# Exploring a minibinder interface with BH2594

The target is UPF0298 protein BH2594 from Halalkalibacterium halodurans.

Target sequence: MLTSNRQGMAVYLTSLKFARQLRRFGYVHYVSKKMRYVVLYCNEEAVQTTMEKLQSFHFVKDVQLSMRPYVQTEFQNAKPDKAKEYDYKMGL

Starting minibinder: SRAAARKMARSLAMLILEDEEEGYGSEEERTQFAIDTFEEAREELSPSDFRLFLRLSRRLLGPEKFARFFRAYLAS

Folding the sequences together gives this model.
């Protein structure tokens, strides 16, 4: 029941105009205009099914699991900081 | 490619039909998704593959629903 079992995904798109379609599959946390991806969270139990479904769409280029435990912080009000997410993606 | 045309047609039909069945989103949102998909198909597919995409989309959505979305695309 608690959200501690959520799993993040980076969903790379052919165009950001399709980003709205991702809302039904999970919680949209972050959208990168420059790199054309969306960070999406869903229940851990639904991750495999969700990834397979997303990869079946013409507008999804790739789906990668997010390293949520790797970037976890104790500052919950700091999670929405877009600057930290930009540095993470640029490093890869 | 012909595989890309088929994938686009299936994606279009699946999302529209599933959203309608589940009551998710508005008709305006489904129409915009259809417009965006027709635009991408037109830009990415050869003329023959685009015709295949249209034919399969019509088959999967049914002629009346397809015509409504296609007219919206043409007017956009």
């Amino acid at each position: 029941m608690l959200t501690s079992n959520r799993q993040g995904m980076a969903v790379y798109l052919t165009s950001l105009k399709f980003a709205r379609q991702l809302r039904r599959f999970g919680y949209v946390h972050y959208v990168s205009k420059k790199m054309r991806y969306v960070v999406l969270y869903c229940n851990e139990e639904a991750v495999q099914t969700t990834m397979e479904k997303l990869q079946s769409f013409h507008f999804v280029k790739d789906v990668q699991l997010s390293m949520r435990p790797y970037v976890q912080t104790e500052f919950q009000n700091a999670k929405p900081d877009k600057a930290k997410e930009y540095d993470y993606k640029m490093g890869l | 490619s012909r595989a890309a045309a088929r994938k686009m047609a299936r994606s279009l039909a699946m999302l529209i039909l599933e959203d309608e069945e589940e009551g998710y989103g508005s008709e305006e949102e489904r129409t915009q998704f259809a417009i965006d998909t027709f635009e991408e198909a037109r830009e990415e597919l050869s003329p023959s593959d685009f015709r295949l995409f249209l034919r399969l989309s019509r088959r999967l959505l049914g002629p009346e629903k397809f015509a409504r979305f296609f007219r919206a695309y043409l007017a956009s």

Every structure and outcome here is computed, with effects judged at a predicted interface rather than measured.

## 1. What do K7A, S11D and L15G do?

In the binder's first helix, Lys7 touches target Ser56, Phe57 and His58, Ser11 hydrogen-bonds to that histidine, and Leu15 rests against target Phe25, Phe57 and Phe59.

Prediction: The variant ranks far lower than the starting design, our first baseline, and has no reliable binding position. Stripping two long side chains from an aromatic patch may remove too much nonpolar contact.

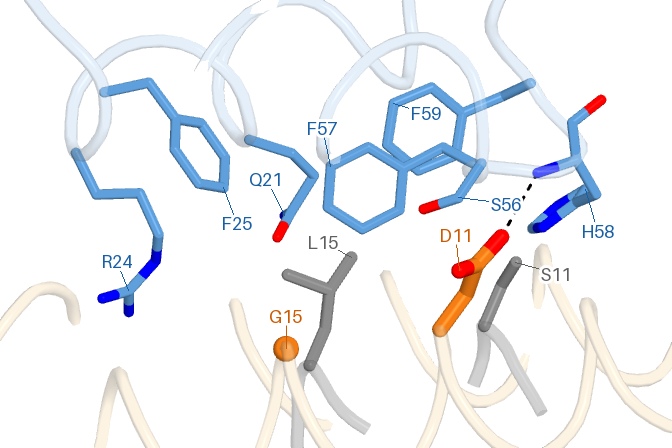
S11D and L15G near target Phe25, Phe57, His58 and Phe59, with old side chains gray, new ones orange and target residues blue. Throughout, dashed lines are the polar contacts of just the one model drawn; some don't hold up in repeat predictions, and the text doesn't count them.

## 2. How do A4E, S11D and S76Q fare?

Binder Ser11 contacts target Phe57 and His58. Ala4, in the first helix, and the terminal Ser76 have no consistent target partners.

Prediction: The effect is slightly positive, making this the baseline. Asp11 preserves serine's contacts, including hydrogen bonds to target His58. Elsewhere, binder Glu18 gains a salt bridge to target Arg24, while binder Thr37 loosens against the histidine. No single mutation can claim the gain.

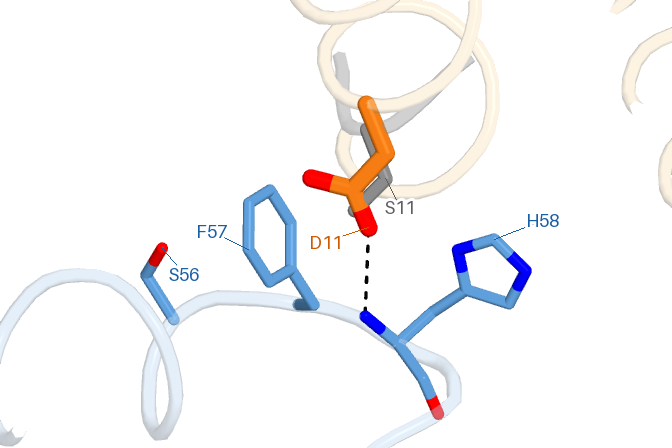
S11D beside target Ser56, Phe57 and His58.

## 3. What happens with M8Y, M14E and T37S?

On the first helix, Met8 touches target His58 and Met14 lies against target Lys53 and Phe57. Thr37, on the second, grazes target Phe18 and His58.

Prediction: The ranking is about level, so the baseline stays. Tyr8 keeps the histidine contact, and Ser37 only brushes target Phe18. Glu14 forms a salt bridge with target Lys53 but leaves Phe57, possibly an even trade.

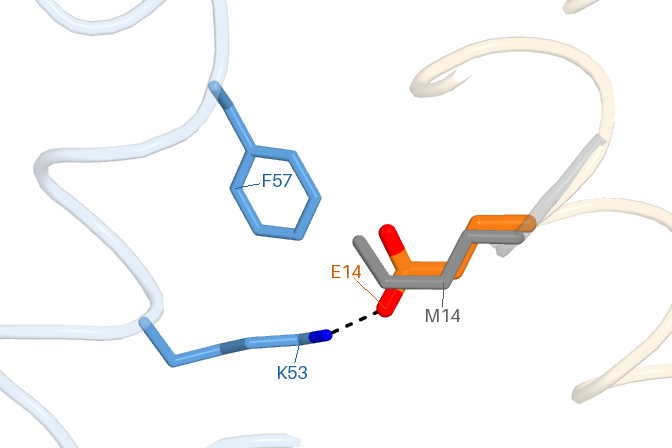
M14E with target Lys53 and Phe57.

## 4. What about K7N, D19Q and Y24E?

Binder Lys7 runs along target Ser56, Phe57 and His58, and Asp19 pairs with target Arg24. The loop residue Tyr24 contacts target Arg23 and Arg24, hydrogen-bonding to the latter's backbone.

Prediction: This combination is computed to be unfavorable. Gln19 hydrogen-bonds to target Gln21 and Glu24 pairs with target Arg24, but Asn7 hardly reaches target His58. The new polar contacts apparently cannot replace the lost packing and backbone hydrogen bonds.

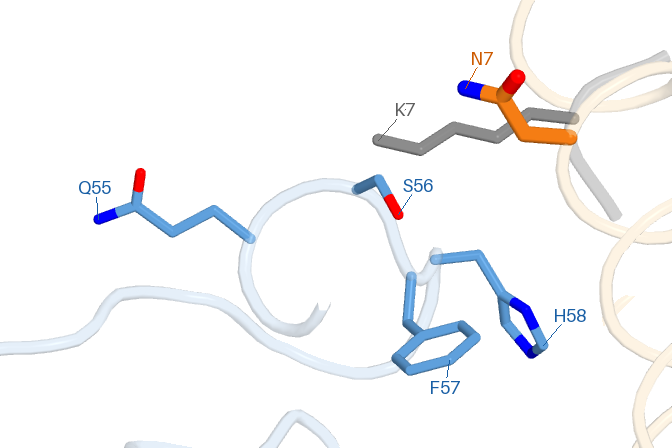
K7N alongside target Gln55, Ser56, Phe57 and His58.

## 5. What does M8Y do alone?

Binder Met8 offers a flexible, nonpolar surface to target His58.

Prediction: The computed effect is neutral, and the mutation is not kept. Tyr8 meets the same histidine, while binder Asp11 loses its packing there. An aromatic ring seems to serve about as well as methionine.

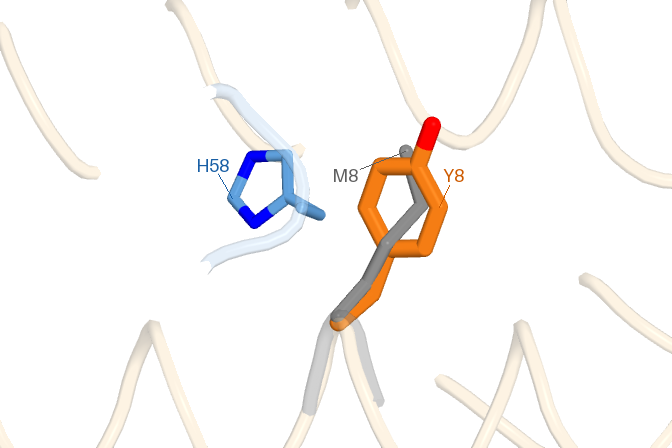
M8Y next to target His58.

## 6. How does D36E fare?

Asp36, on the binder's second helix, sits against target Lys17 and Phe18. Glutamate keeps its charge and adds a methylene group.

Prediction: The mutation is predicted to diminish binding sharply, leaving no dependable docked arrangement. Since charge is unchanged, side-chain length or shape probably matters here.

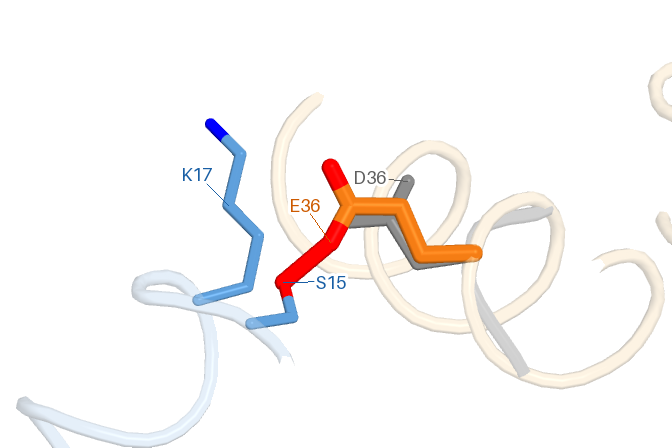
D36E near target Ser15 and Lys17, with the old binder overlaid on the new pose.

## 7. What follows from E22Q, F33Q and D36L?

Glu22, on the first helix, forms a salt bridge with target Arg24. On the second, Phe33 nestles among target Phe18, Gln21 and Phe59, and Asp36 meets target Lys17 and Phe18.

Prediction: The predicted effect is strongly negative, and the binder's placement becomes uncertain. Losing the aromatic ring or either acid near this positively charged surface could be responsible.

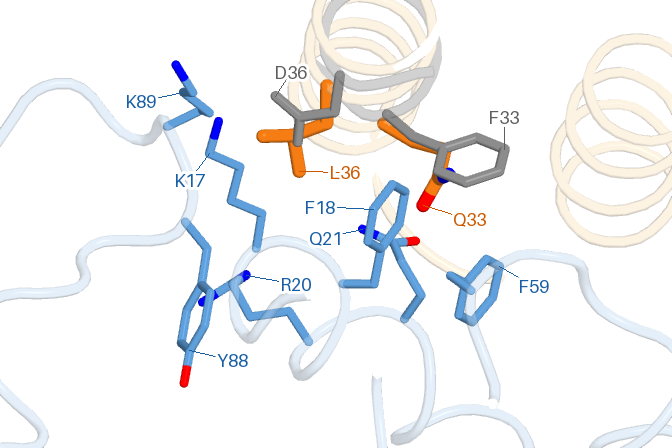
D36L and F33Q with target Lys17, Phe18, Gln21 and Phe59.

## 8. What do M8N, D19E and D36G change?

Binder Met8 contacts target His58, Asp19 pairs with target Arg24, and Asp36 adjoins target Lys17 and Phe18.

Prediction: This variant ranks far lower, with no trustworthy pose to inspect. Glycine removes the side chain at an already sensitive position and may weaken the helix, although the other mutations could contribute.

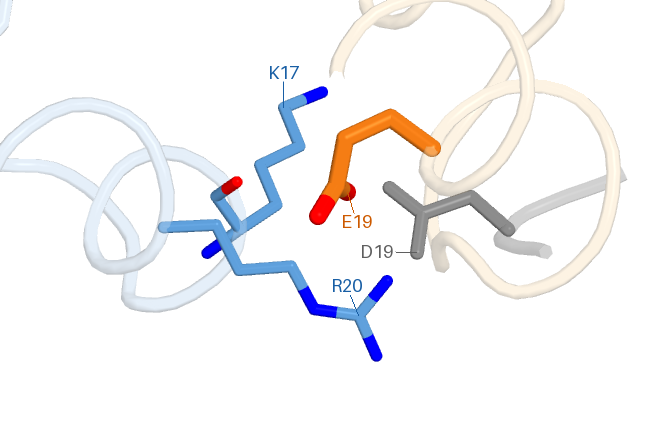
D19E near target Lys17 and Arg20, with the old binder superimposed on the new pose.

## 9. How do M8Y, D11S and G25D combine?

Binder Met8 and Asp11 both contact target His58, with Asp11 also touching target Phe57. Gly25, in the loop after the first helix, has no regular partner.

Prediction: The set is computed to be favorable and becomes the baseline. Tyr8 and Ser11 stay against the histidine, and Asp25 forms a salt bridge with target Arg23. Binder Lys7 and Leu15 gain hydrogen bonds to target Gln55 and Arg24, respectively, while binder Asp19 and Glu22 lose their bridges to that arginine. A loop acid plausibly suits the target's arginines, but its contribution is not isolated.

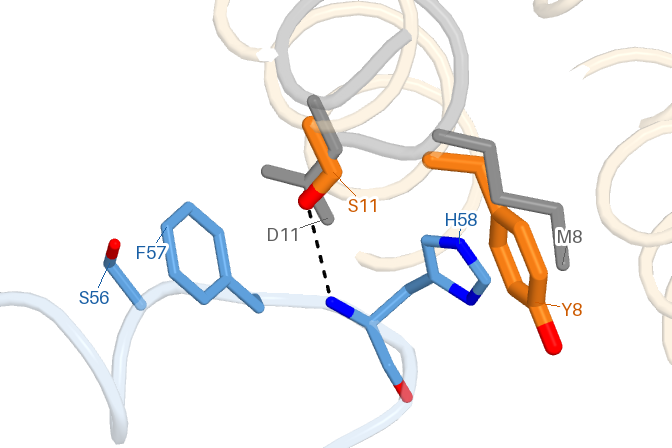
D11S and M8Y beside target Ser56, Phe57 and His58.

## 10. What happens with K7Q, S11D and L15Q?

Binder Lys7 and Ser11 hydrogen-bond to the target backbone at Gln55 and His58, respectively. Leu15 leans against target Arg24, Phe57 and Phe59.

Prediction: Binding is predicted to diminish greatly, and no convincing complex emerges. Asp11 is tolerated in variant 2, so suspicion falls on losing Lys7 or placing polar Gln15 against aromatic rings.

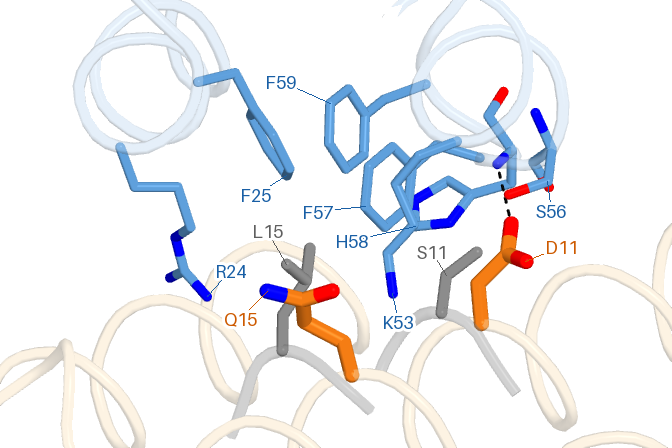
L15Q and S11D near target Arg24, Phe57, His58 and Phe59.

## 11. What does D36A do?

Binder Asp36 still contacts target Lys17 and Phe18. Alanine removes its carboxylate.

Prediction: The variant ranks lower. Ala36 touches the same residues, and contacts shift elsewhere, with binder Leu15 losing its backbone hydrogen bond to target Arg24. The contacts offer no clear explanation, though a negative charge near the lysine may help.

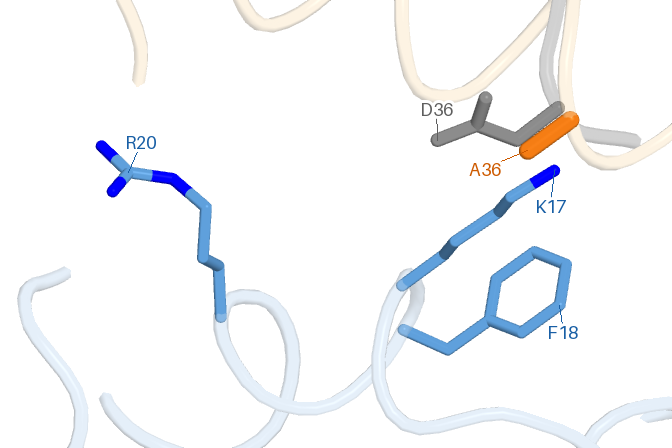
D36A with target Lys17, Phe18 and Arg20.

## 12. What about E18Y, E39R and E40Y?

Glu18, on the first helix, pairs with target Arg24. On the second, Glu39 skims target Lys17, while Glu40 hydrogen-bonds to target Thr14 and His58 and touches Phe18.

Prediction: Together they are computed to be highly unfavorable, and the binding geometry is unresolved. Removing three acids and adding an arginine probably spoils the charge match with this basic surface.

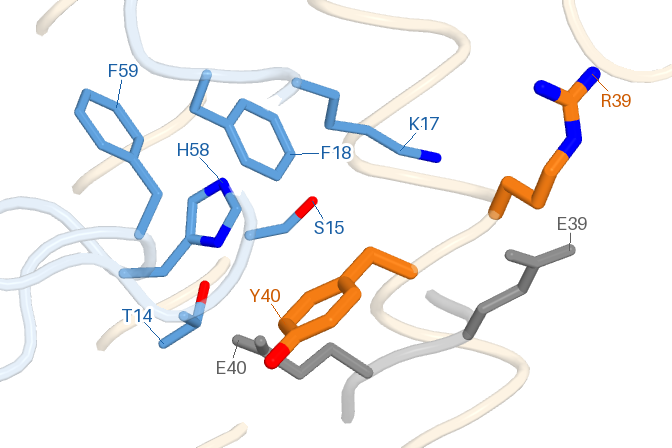
E40Y and E39R near target Thr14, Lys17, Phe18 and His58.

## 13. How does D19G fare?

Asp19, on the binder's first helix, now makes only glancing contact with target Arg24.

Prediction: This mutation is predicted to boost binding and joins the baseline. Gly19 remains marginal to the interface, while binder Glu29 replaces Asp25 as the salt-bridge partner of target Arg23. Removing an underused acid may let nearby charges settle better, but the direct contacts do not explain the gain.

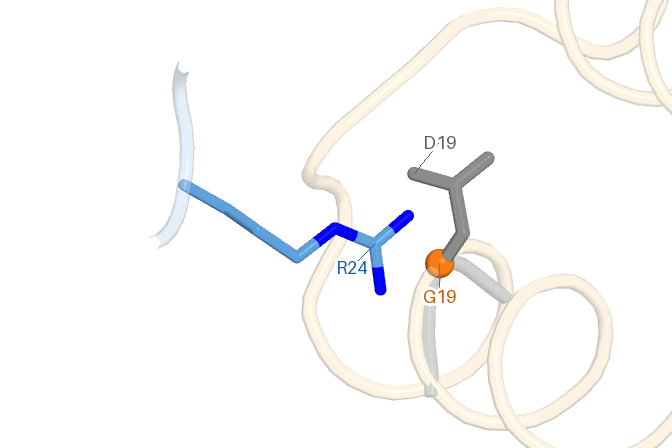
D19G beside target Arg24.

## 14. What does E18D change?

Binder Glu18 bridges target Arg24 and Lys53. Aspartate carries the same charge with less reach.

Prediction: The ranking is essentially unchanged, and Glu18 stays. Asp18 loses both salt bridges and only brushes the arginine, suggesting that these particular pairs add little.

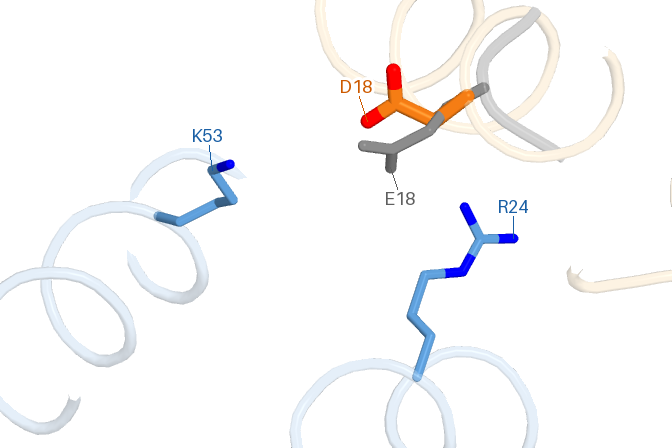
E18D with target Arg24 and Lys53.

## 15. What follows from E18W, D36F and E40S?

Binder Glu18 pairs with target Arg24 and Lys53, Asp36 meets target Lys17 and Phe18, and Glu40 hydrogen-bonds to target Thr14 and His58.

Prediction: The predicted effect is large and negative. Trp18 lies against target Arg24 and Phe25, and Phe36 keeps aspartate's neighbors, but Ser40 loses the hydrogen bonds. Added aromatic surface seems a poor substitute for these acids as a group.

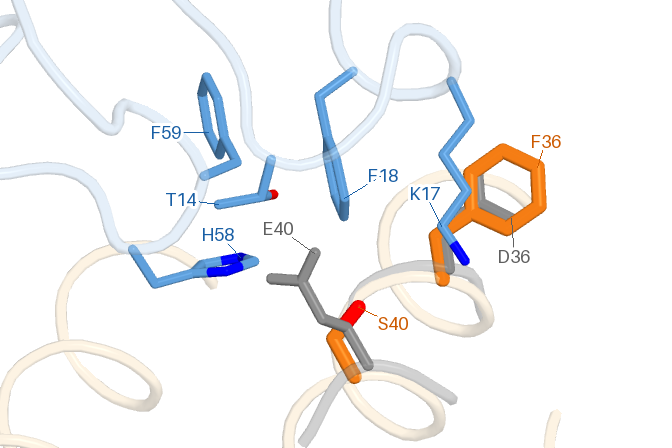
E40S and D36F near target Thr14, Lys17, Phe18 and His58.

## What does this target want from a binder?

Variant 13 is the overall best, ranking far higher than the start with a confidently predicted interface. It carries A4E, M8Y, D19G, G25D and S76Q, with Ser11 restored.

Final sequence: SRAEARKYARSLAMLILEGEEEGYDSEEERTQFAIDTFEEAREELSPSDFRLFLRLSRRLLGPEKFARFFRAYLAQ

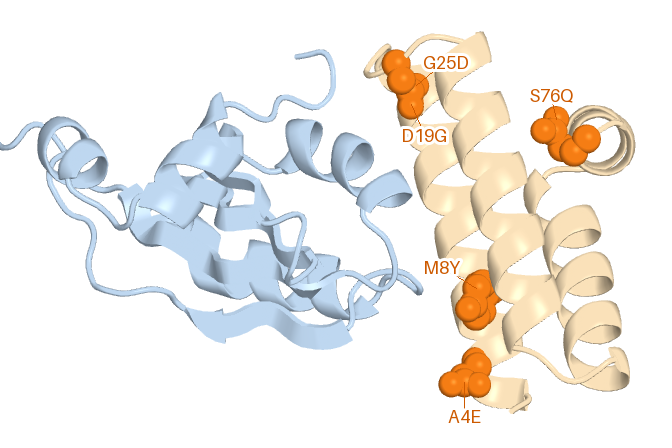
The final complex, with the target pale blue, the binder pale orange and side chains that differ from the start as orange spheres.

The predictions favor a nonpolar center edged with acids. Binder Leu15 and Phe33 together cover target Phe18, Phe57 and Phe59. Beside them, a long Lys7 and a small polar residue at position 11, serine or aspartate, hydrogen-bond to the target backbone. Support for these choices comes from combined mutations.

The clearest individual preferences are a short acid at binder position 36, where both glutamate and alanine rank lower, and glycine over aspartate at position 19. Around the edge, binder Glu40 hydrogen-bonds to target Thr14 and His58, while binder Glu18, Asp25, Glu29 and Glu39 meet the target's lysines and arginines. Binder position 8 accepts methionine or tyrosine, and position 18 either acid.

The predictions argue against replacing Asp36, shortening Lys7 while making Leu15 tiny or polar, and exchanging several interface acids at once for aromatic or positive side chains.